User: The target is a bacterial metallopeptidase family protein, possibly a single domain: MDRRHFLELVQEVWDGIPEPFASKLENVVLVVEDEPSVELLRSLGLNPSRDTLFGLYQGVPLTQRGATFANHPPDTITIFYRPLVRRYATEQRLRQEIARTIVHEVAHHFGMSETEIRRLGY

The starting antibody Fv, numbered sequentially along each chain, is: VH: EVQLVQSGAEVKKPGASVKVSCKASGYTFTDSFIHWVRQAPGQGLEWIGYIDPEDGETTYRRKFQGRVTMTADTSTSTVYMELSSLRSEDTAVYYCARKKRKKNYFDYWGQGTLVTVSS VL: DVQVTQSPSSLSASVGDRVTITCRSSQSLQVLLGKNRLSWYLHKPGKAPQLLIYEASKRASGVPDRFSGSGSGTDFTLTISSLQPEDFATYYCQQDRRFFATFGQGTKVEIK

This is the structural model for those sequences.
Amino acid sequence: MDRRHFLELVQEVWDGIPEPFASKLENVVLVVEDEPSVELLRSLGLNPSRDTLFGLYQGVPLTQRGATFANHPPDTITIFYRPLVRRYATEQRLRQEIARTIVHEVAHHFGMSETEIRRLGY
Amino acid sequence: EVQLVQSGAEVKKPGASVKVSCKASGYTFTDSFIHWVRQAPGQGLEWIGYIDPEDGETTYRRKFQGRVTMTADTSTSTVYMELSSLRSEDTAVYYCARKKRKKNYFDYWGQGTLVTVSS
Amino acid sequence: DVQVTQSPSSLSASVGDRVTITCRSSQSLQVLLGKNRLSWYLHKPGKAPQLLIYEASKRASGVPDRFSGSGSGTDFTLTISSLQPEDFATYYCQQDRRFFATFGQGTKVEIK
Repeated sequence: MDRRHFLELVQEVWDGIPEPFASKLENVVLVVEDEPSVELLRSLGLNPSRDTLFGLYQGVPLTQRGATFANHPPDTITIFYRPLVRRYATEQRLRQEIARTIVHEVAHHFGMSETEIRRLGY
Repeated sequence: EVQLVQSGAEVKKPGASVKVSCKASGYTFTDSFIHWVRQAPGQGLEWIGYIDPEDGETTYRRKFQGRVTMTADTSTSTVYMELSSLRSEDTAVYYCARKKRKKNYFDYWGQGTLVTVSS
Repeated sequence: DVQVTQSPSSLSASVGDRVTITCRSSQSLQVLLGKNRLSWYLHKPGKAPQLLIYEASKRASGVPDRFSGSGSGTDFTLTISSLQPEDFATYYCQQDRRFFATFGQGTKVEIK
């Protein structure tokens, strides 16, 4: 799947994320990058030679906002193109994994349990 | 000939509920979302929320959460919006509008339904 | 919440004038592939809103070519190149970056 088709697919999946996740994404910026950088992987405790990343939520945790932030930039979810297209061969499987990636990143940021995410079908 | 035909004007007292209907024709009812937008006197357009008639999924603006309920009846190609615990500030013209899947605009609108809330 | 703000709130113009209305968004409305999720509507009292422009610059079917949209990211413009008597109305910009739509406050165009 070429990059243009992948961008269309990611946008469609993003637009279709249901509640309870959709409202949490209102002010989150969607970004697509080709690969996670070696520096990024190492900063997350991953081995760039063996590990990769499908997506990442980046933002200031809510527990840190109450002290100093009057204005801050929007949070970002990055989806990584080449890791996903290397792993999943069909559009249908890519749709499912992109959706799962987005939901799991949101859920981890907002403290939702893996059991609850799995019950909602992710 | 896409059409969205809404129910007639309503007069309600504070604390009551109102249920407005929007009957769709000229397209496959389950292929598009139905959104609701209102305009209070002297005010601009205010988005309320939407329903997906295919599976009944809804999303509401936070301001209306807990007071609005949208339902769809595929056998009659009709969407309903019910607003409860009415206040005088809910006096407005209520519109239904179609948004096709994968589109980011409202291409067809109902004629509007005036809901007046007064003691 | 993504907010959109219109300018001016109202204006008066003569038939034949060029009219420009601006819309500014609190966040970029540019999504993947560079599309801008901004629309313009015309609204007259007692009638349903009418779509004029979608994706910032594309005219809806049946809309006269005197209506044009431009802009990208956070700053957008609706232009009426030669105002006609039927163009007196309130104009709204609308963002739809996601499920949650937001309308501008409206711009009332009055014909002298």

Expert: All structures and binding effects here are computed predictions that only experiments could confirm.

User: VL V31 rests against target Q11. If V31D were adopted, would it be worth keeping?

Expert: Yes, predicted binding improves greatly, and this variant becomes the incumbent. Aspartate lies against Q11 as valine does, so the contacts don't explain the gain. A small, negatively charged side chain may simply suit this part of CDR-L1.

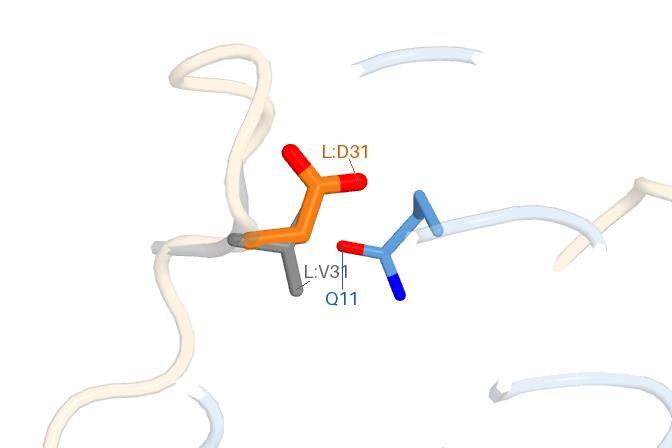
VL V31D is shown beside target Q11, with the old side chain gray, the new one orange and the target blue. Dashes in these pictures mark polar contacts in a single prediction; the description keeps to bonds found in a majority of the models.

User: VL L33 touches target R4, L7 and E8. Assess whether L33H damages binding.

Expert: It does; modelled binding suffers badly. The variant cannot be placed reliably on the target, so its contacts are unknown. Perhaps a polar ring fits this helical surface less well than leucine.

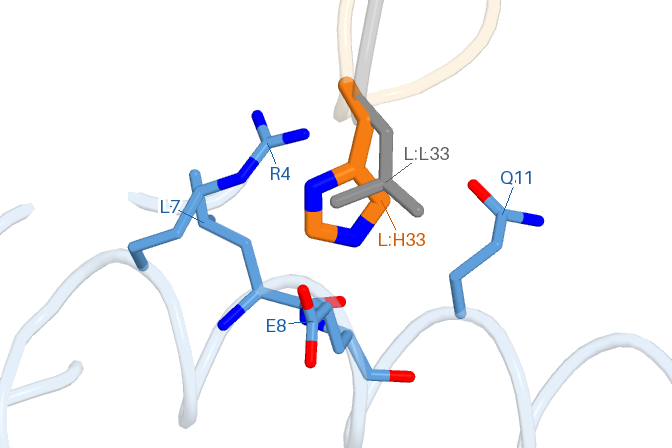
VL L33H is overlaid on the incumbent's pose near target R4, L7, E8 and Q11.

User: VL R37 touches target Q11 and forms a salt bridge with D15, while VL R97 hydrogen-bonds to the target backbone at E26 and V28. Does R37Y/R97K outperform the incumbent?

Expert: No, it is predicted to underperform by a wide margin. Tyrosine only grazes Q11 and D15, lysine finds no lasting contact, and VH K102 loses its salt bridge to target E12. Tyrosine lacks arginine's charge and lysine its forked hydrogen-bonding head, so either change could be responsible.

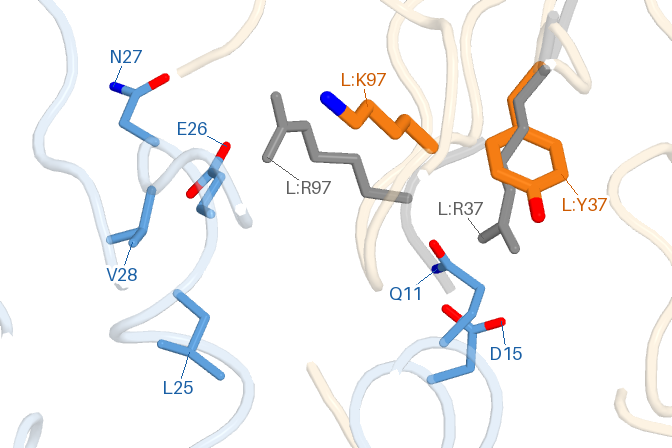
VL R37Y/R97K appears with target Q11, D15 and L25 through V28.

User: Would VL L33V, shortening the leucine that meets target R4, L7 and E8, strengthen the grip?

Expert: No, it weakens the predicted grip. Valine keeps L7 and E8 but misses R4, and VL R97 loses its hydrogen bond to the backbone of target E26. Leucine's reach and shape seem to matter as well as its hydrophobicity.

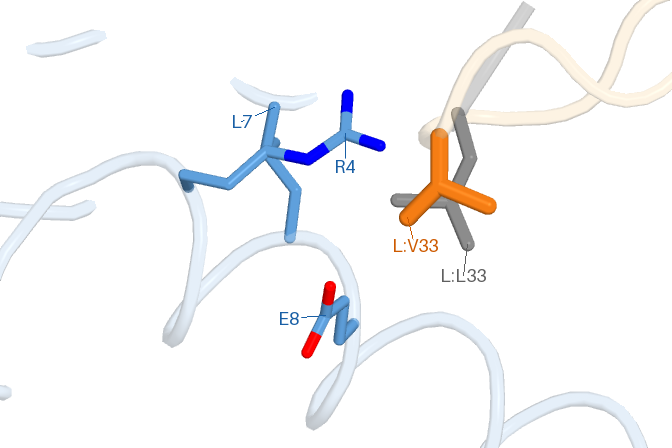
VL L33V is shown with target R4, L7 and E8.

User: VH E57, in CDR-H2, just brushes target P18. VL L32 nestles among target V10, Q11, L30, V31 and V32, with a backbone hydrogen bond to Q11. Does VH E57F/VL L32W sacrifice binding strength?

Expert: Yes, a great deal of computed strength is lost, and no dependable pose emerges. Tryptophan may be too bulky for this spot between the target's helix and strand, though its effect cannot be separated from that of VH E57F.

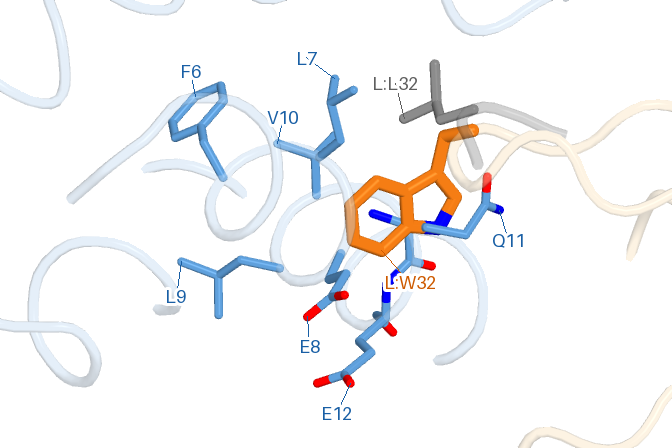
VL L32W is overlaid on the incumbent's pose beside target F6 through E12.

User: In the incumbent, VL R98 of CDR-L3 lies against target D15. Comment on whether R98L favours or disfavours binding.

Expert: It disfavours predicted binding. Leucine touches target E26 instead, and VL R97 loses its hydrogen bond to that residue's backbone. Arginine may help hold the loop where its neighbour can bond.

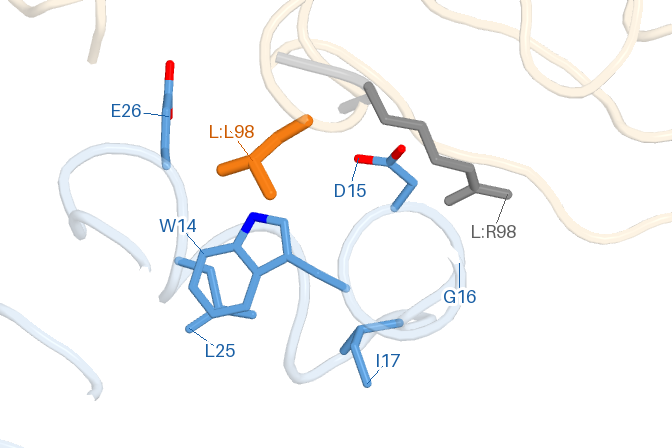
VL R98L appears with target W14 through I17, L25 and E26.

User: VL L32 contacts target V10, Q11 and L30 through V32, and VL F99 contacts target D15, I17 and A22. Would L32V/F99R be worth keeping?

Expert: Yes, computed binding improves, and both changes join V31D in the incumbent. Valine sits against target L7, Q11 and L30 and retains the backbone hydrogen bond to Q11, while arginine meets target G16. Valine may fit more comfortably, or arginine may suit the acidic surroundings, but neither can take the credit alone.

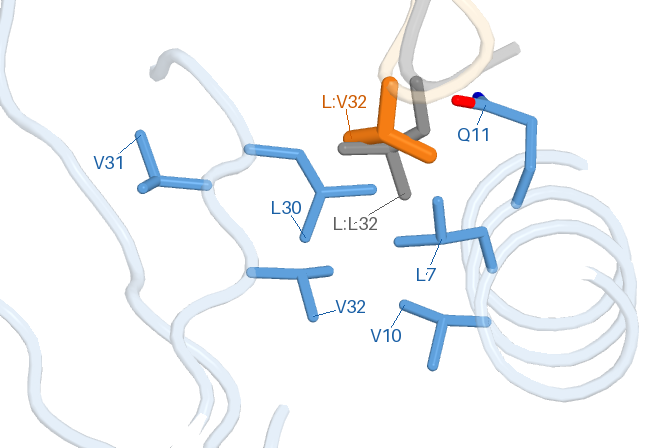
VL L32V is shown among target L7, V10, Q11 and L30 through V32.

User: VL F100 now only skims target E19. Assess whether F100R damages binding.

Expert: It doesn't; predicted binding improves, and the incumbent takes on F100R. Arginine forms a salt bridge with E19, which phenylalanine cannot do. That pairing probably outweighs the contacts lost between VL R37 and target Q11 and between VL R98 and target A22.

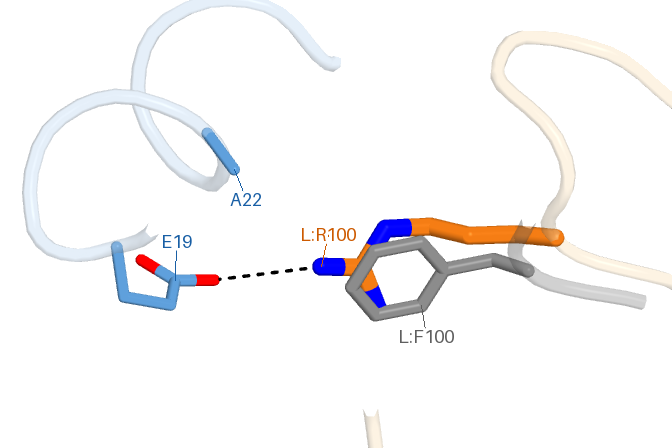
VL F100R appears beside target E19 and A22.

User: VL L33 touches target L7 and E8, and VL R100 pairs with target E19. Is it correct to say that L33Q/R100M outperforms the incumbent?

Expert: No, it underperforms in the predictions. Glutamine still touches L7 and E8, but methionine has no stable partner on the target. Losing the salt bridge is a likely cause, although a polar residue at VL 33 may contribute.

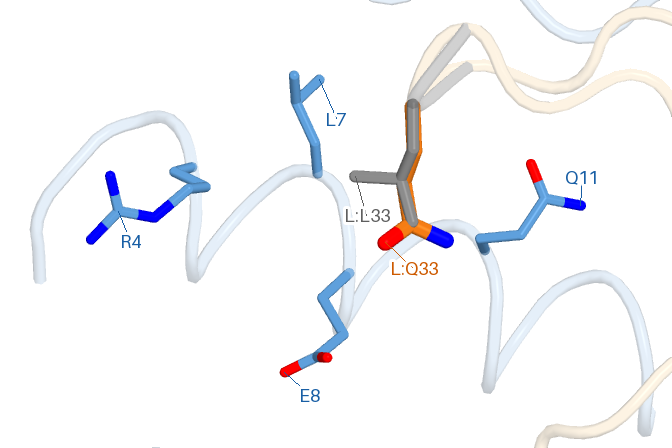
VL L33Q is shown with target R4, L7, E8 and Q11.

User: VL V32 contacts target L7, Q11, L30 and V32, with a backbone hydrogen bond to Q11. VL R97 bonds to the target backbone at L25, E26 and V28. Would VL V32P/R97Y strengthen the grip?

Expert: No, the modelled grip is far weaker. Proline touches target V10, Q11, W14 and L30 but loses the hydrogen bond, plausibly because it has no backbone NH. Tyrosine rests on target W14 and hydrogen-bonds to it, giving up arginine's backbone bonds. Other contacts rearrange too, with VL D31 leaving target Q11. The lost hydrogen bonds probably matter, but each change's share is unclear.

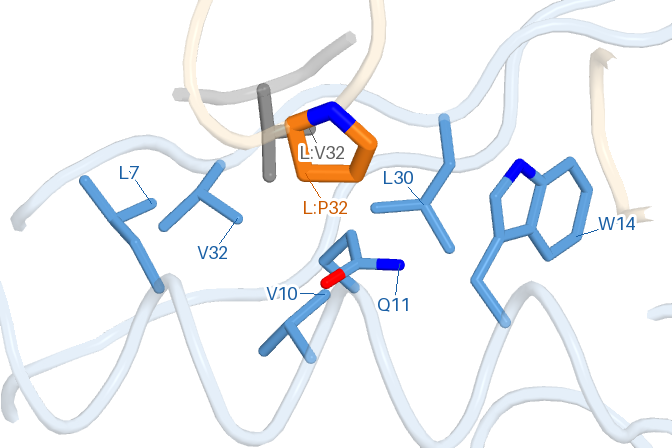
VL V32P appears among target L7, V10, Q11, W14, L30 and V32.

User: VL R98 now lies along target W14 and L25 and hydrogen-bonds to the backbone of A22. Does R98Y sacrifice binding strength?

Expert: Yes, predicted strength falls sharply. The binder shifts on the target, with tyrosine against target E26 and V29. New contacts form, but VL D1 and Q27 lose hydrogen bonds to target E26, and VL R97 loses its bond to target L25. As with leucine here, replacing arginine seems to unseat the loop.

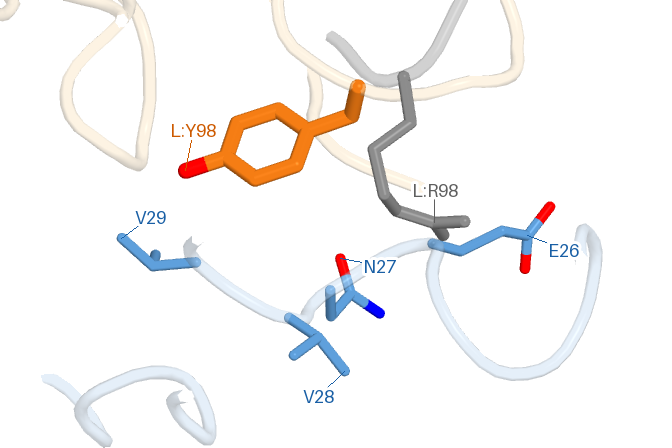
VL R98Y is shown near target E26 through V29, with the incumbent overlaid on the variant's pose.

User: VL R37 forms a salt bridge with target D15. Comment on whether R37K favours or disfavours binding.

Expert: It does neither in the predictions, so the incumbent keeps arginine. Lysine makes the same salt bridge, suggesting that positive charge is the main requirement here.

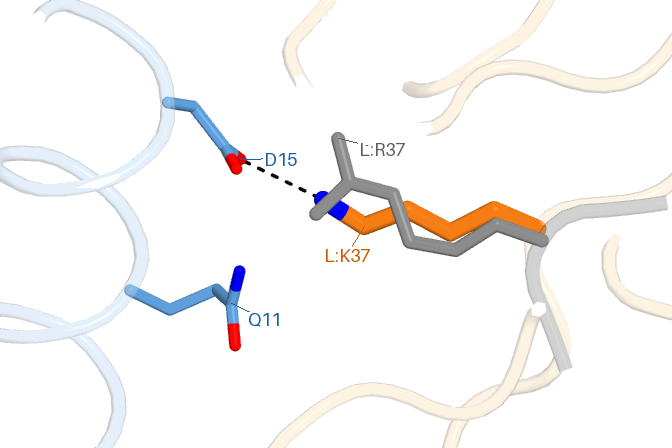
VL R37K appears with target Q11 and D15.

User: VL R99 rests against target D15. If R99P were adopted, would it be worth keeping?

Expert: No, computed binding declines steeply. Proline touches target A22, while VL R98 loses its hold on target W14 and A22, and VL V32 parts from target V32. Gains elsewhere, including a salt bridge from VL R100 to target E26, do not compensate. Proline's constrained backbone probably reshapes CDR-L3.

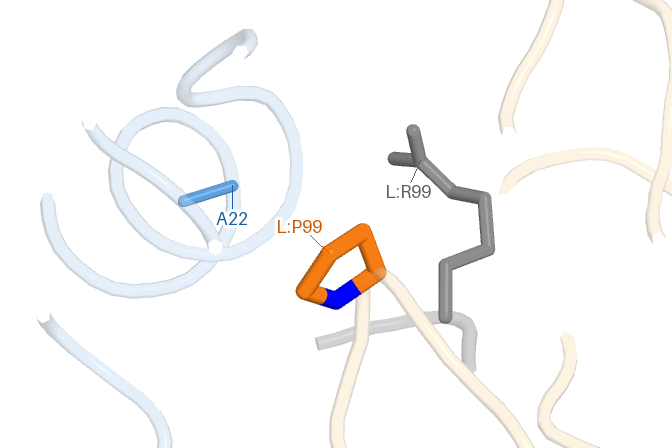
VL R99P is shown beside target A22, with the incumbent overlaid on the variant's pose.

User: VH K102, in CDR-H3, lies against target E12 and forms a salt bridge with it. Assess whether K102R damages binding.

Expert: It doesn't; predicted binding is about the same, and the incumbent keeps lysine. Arginine pairs with target E8 as well as E12, but also approaches target R95. That repulsion may cancel the added attraction.

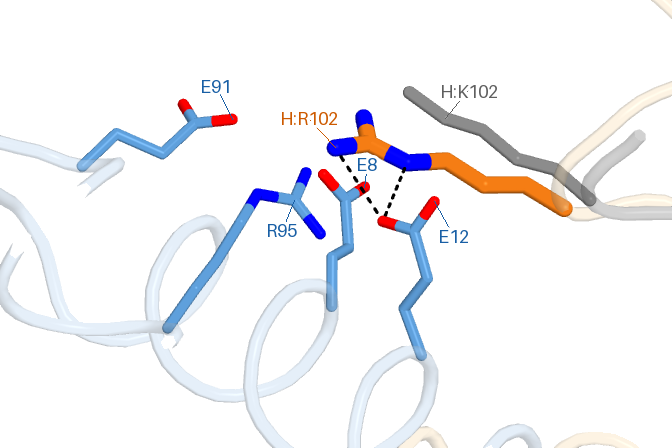
VH K102R appears with target E8, E12, E91 and R95.

User: VL D31 touches target Q11. Is it correct to say that D31H outperforms the incumbent?

Expert: No, it is expected to bind far less well. Histidine still touches Q11, though VL V32 loses contact with target V32. Valine and histidine both trail aspartate widely, which hints at a role for charge or loop shape that the contacts alone do not reveal.

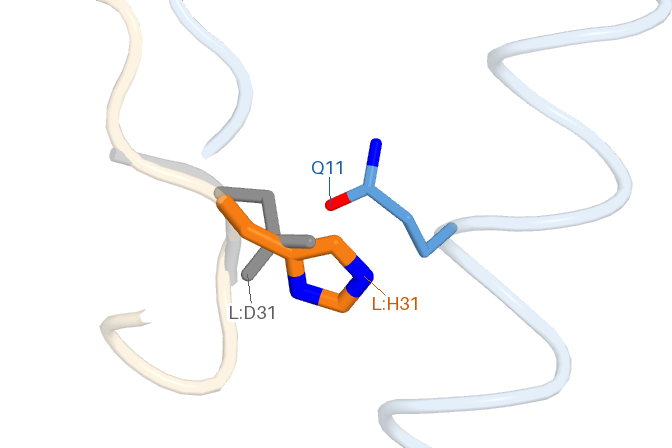
VL D31H is shown beside target Q11.

User: Which design ranks best overall?

Expert: The one carrying VL V31D/L32V/F99R/F100R is predicted to bind far better than the start, and its interface is modelled with confidence. Its sequence is: VH: EVQLVQSGAEVKKPGASVKVSCKASGYTFTDSFIHWVRQAPGQGLEWIGYIDPEDGETTYRRKFQGRVTMTADTSTSTVYMELSSLRSEDTAVYYCARKKRKKNYFDYWGQGTLVTVSS VL: DVQVTQSPSSLSASVGDRVTITCRSSQSLQDVLGKNRLSWYLHKPGKAPQLLIYEASKRASGVPDRFSGSGSGTDFTLTISSLQPEDFATYYCQQDRRRRATFGQGTKVEIK

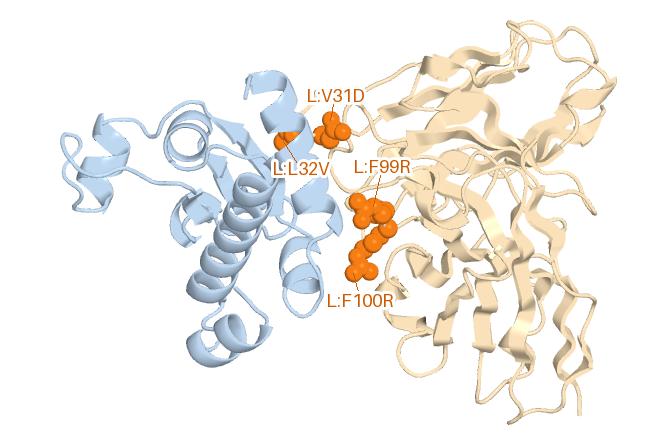
The whole complex shows the target in pale blue, the binder in pale orange and the side chains of VL V31D/L32V/F99R/F100R as orange spheres.

User: What does this target want from a binder?

Expert: The predictions favour an interface carried mainly by VL, with positive side chains facing the target's acidic ones. Arginine or lysine at VL 37 pairs with target D15, either residue at VH 102 with target E12, and VL R100 with target E19. VH R62 also pairs with target E26, though no variant tests it.

In CDR-L1, they favour aspartate at 31 beside target Q11, a compact aliphatic residue such as valine at 32 between the target's helix and strand, and leucine at 33 against target L7 and E8. In CDR-L3, arginine appears to offer more than charge: VL R97 hydrogen-bonds to the target backbone at L25, E26 and V28, and VL R98 lies on target W14 and L25 while bonding to the A22 backbone. Support for VL V32, R97 and R99 over their alternatives rests mostly on paired changes and is less certain.

The predictions argue against histidine at VL 31 or 33, valine at VL 33, leucine or tyrosine at VL 98, and proline at VL 99. Paired changes also suggest avoiding tryptophan or proline at VL 32, and keeping the positive charge at VL 37.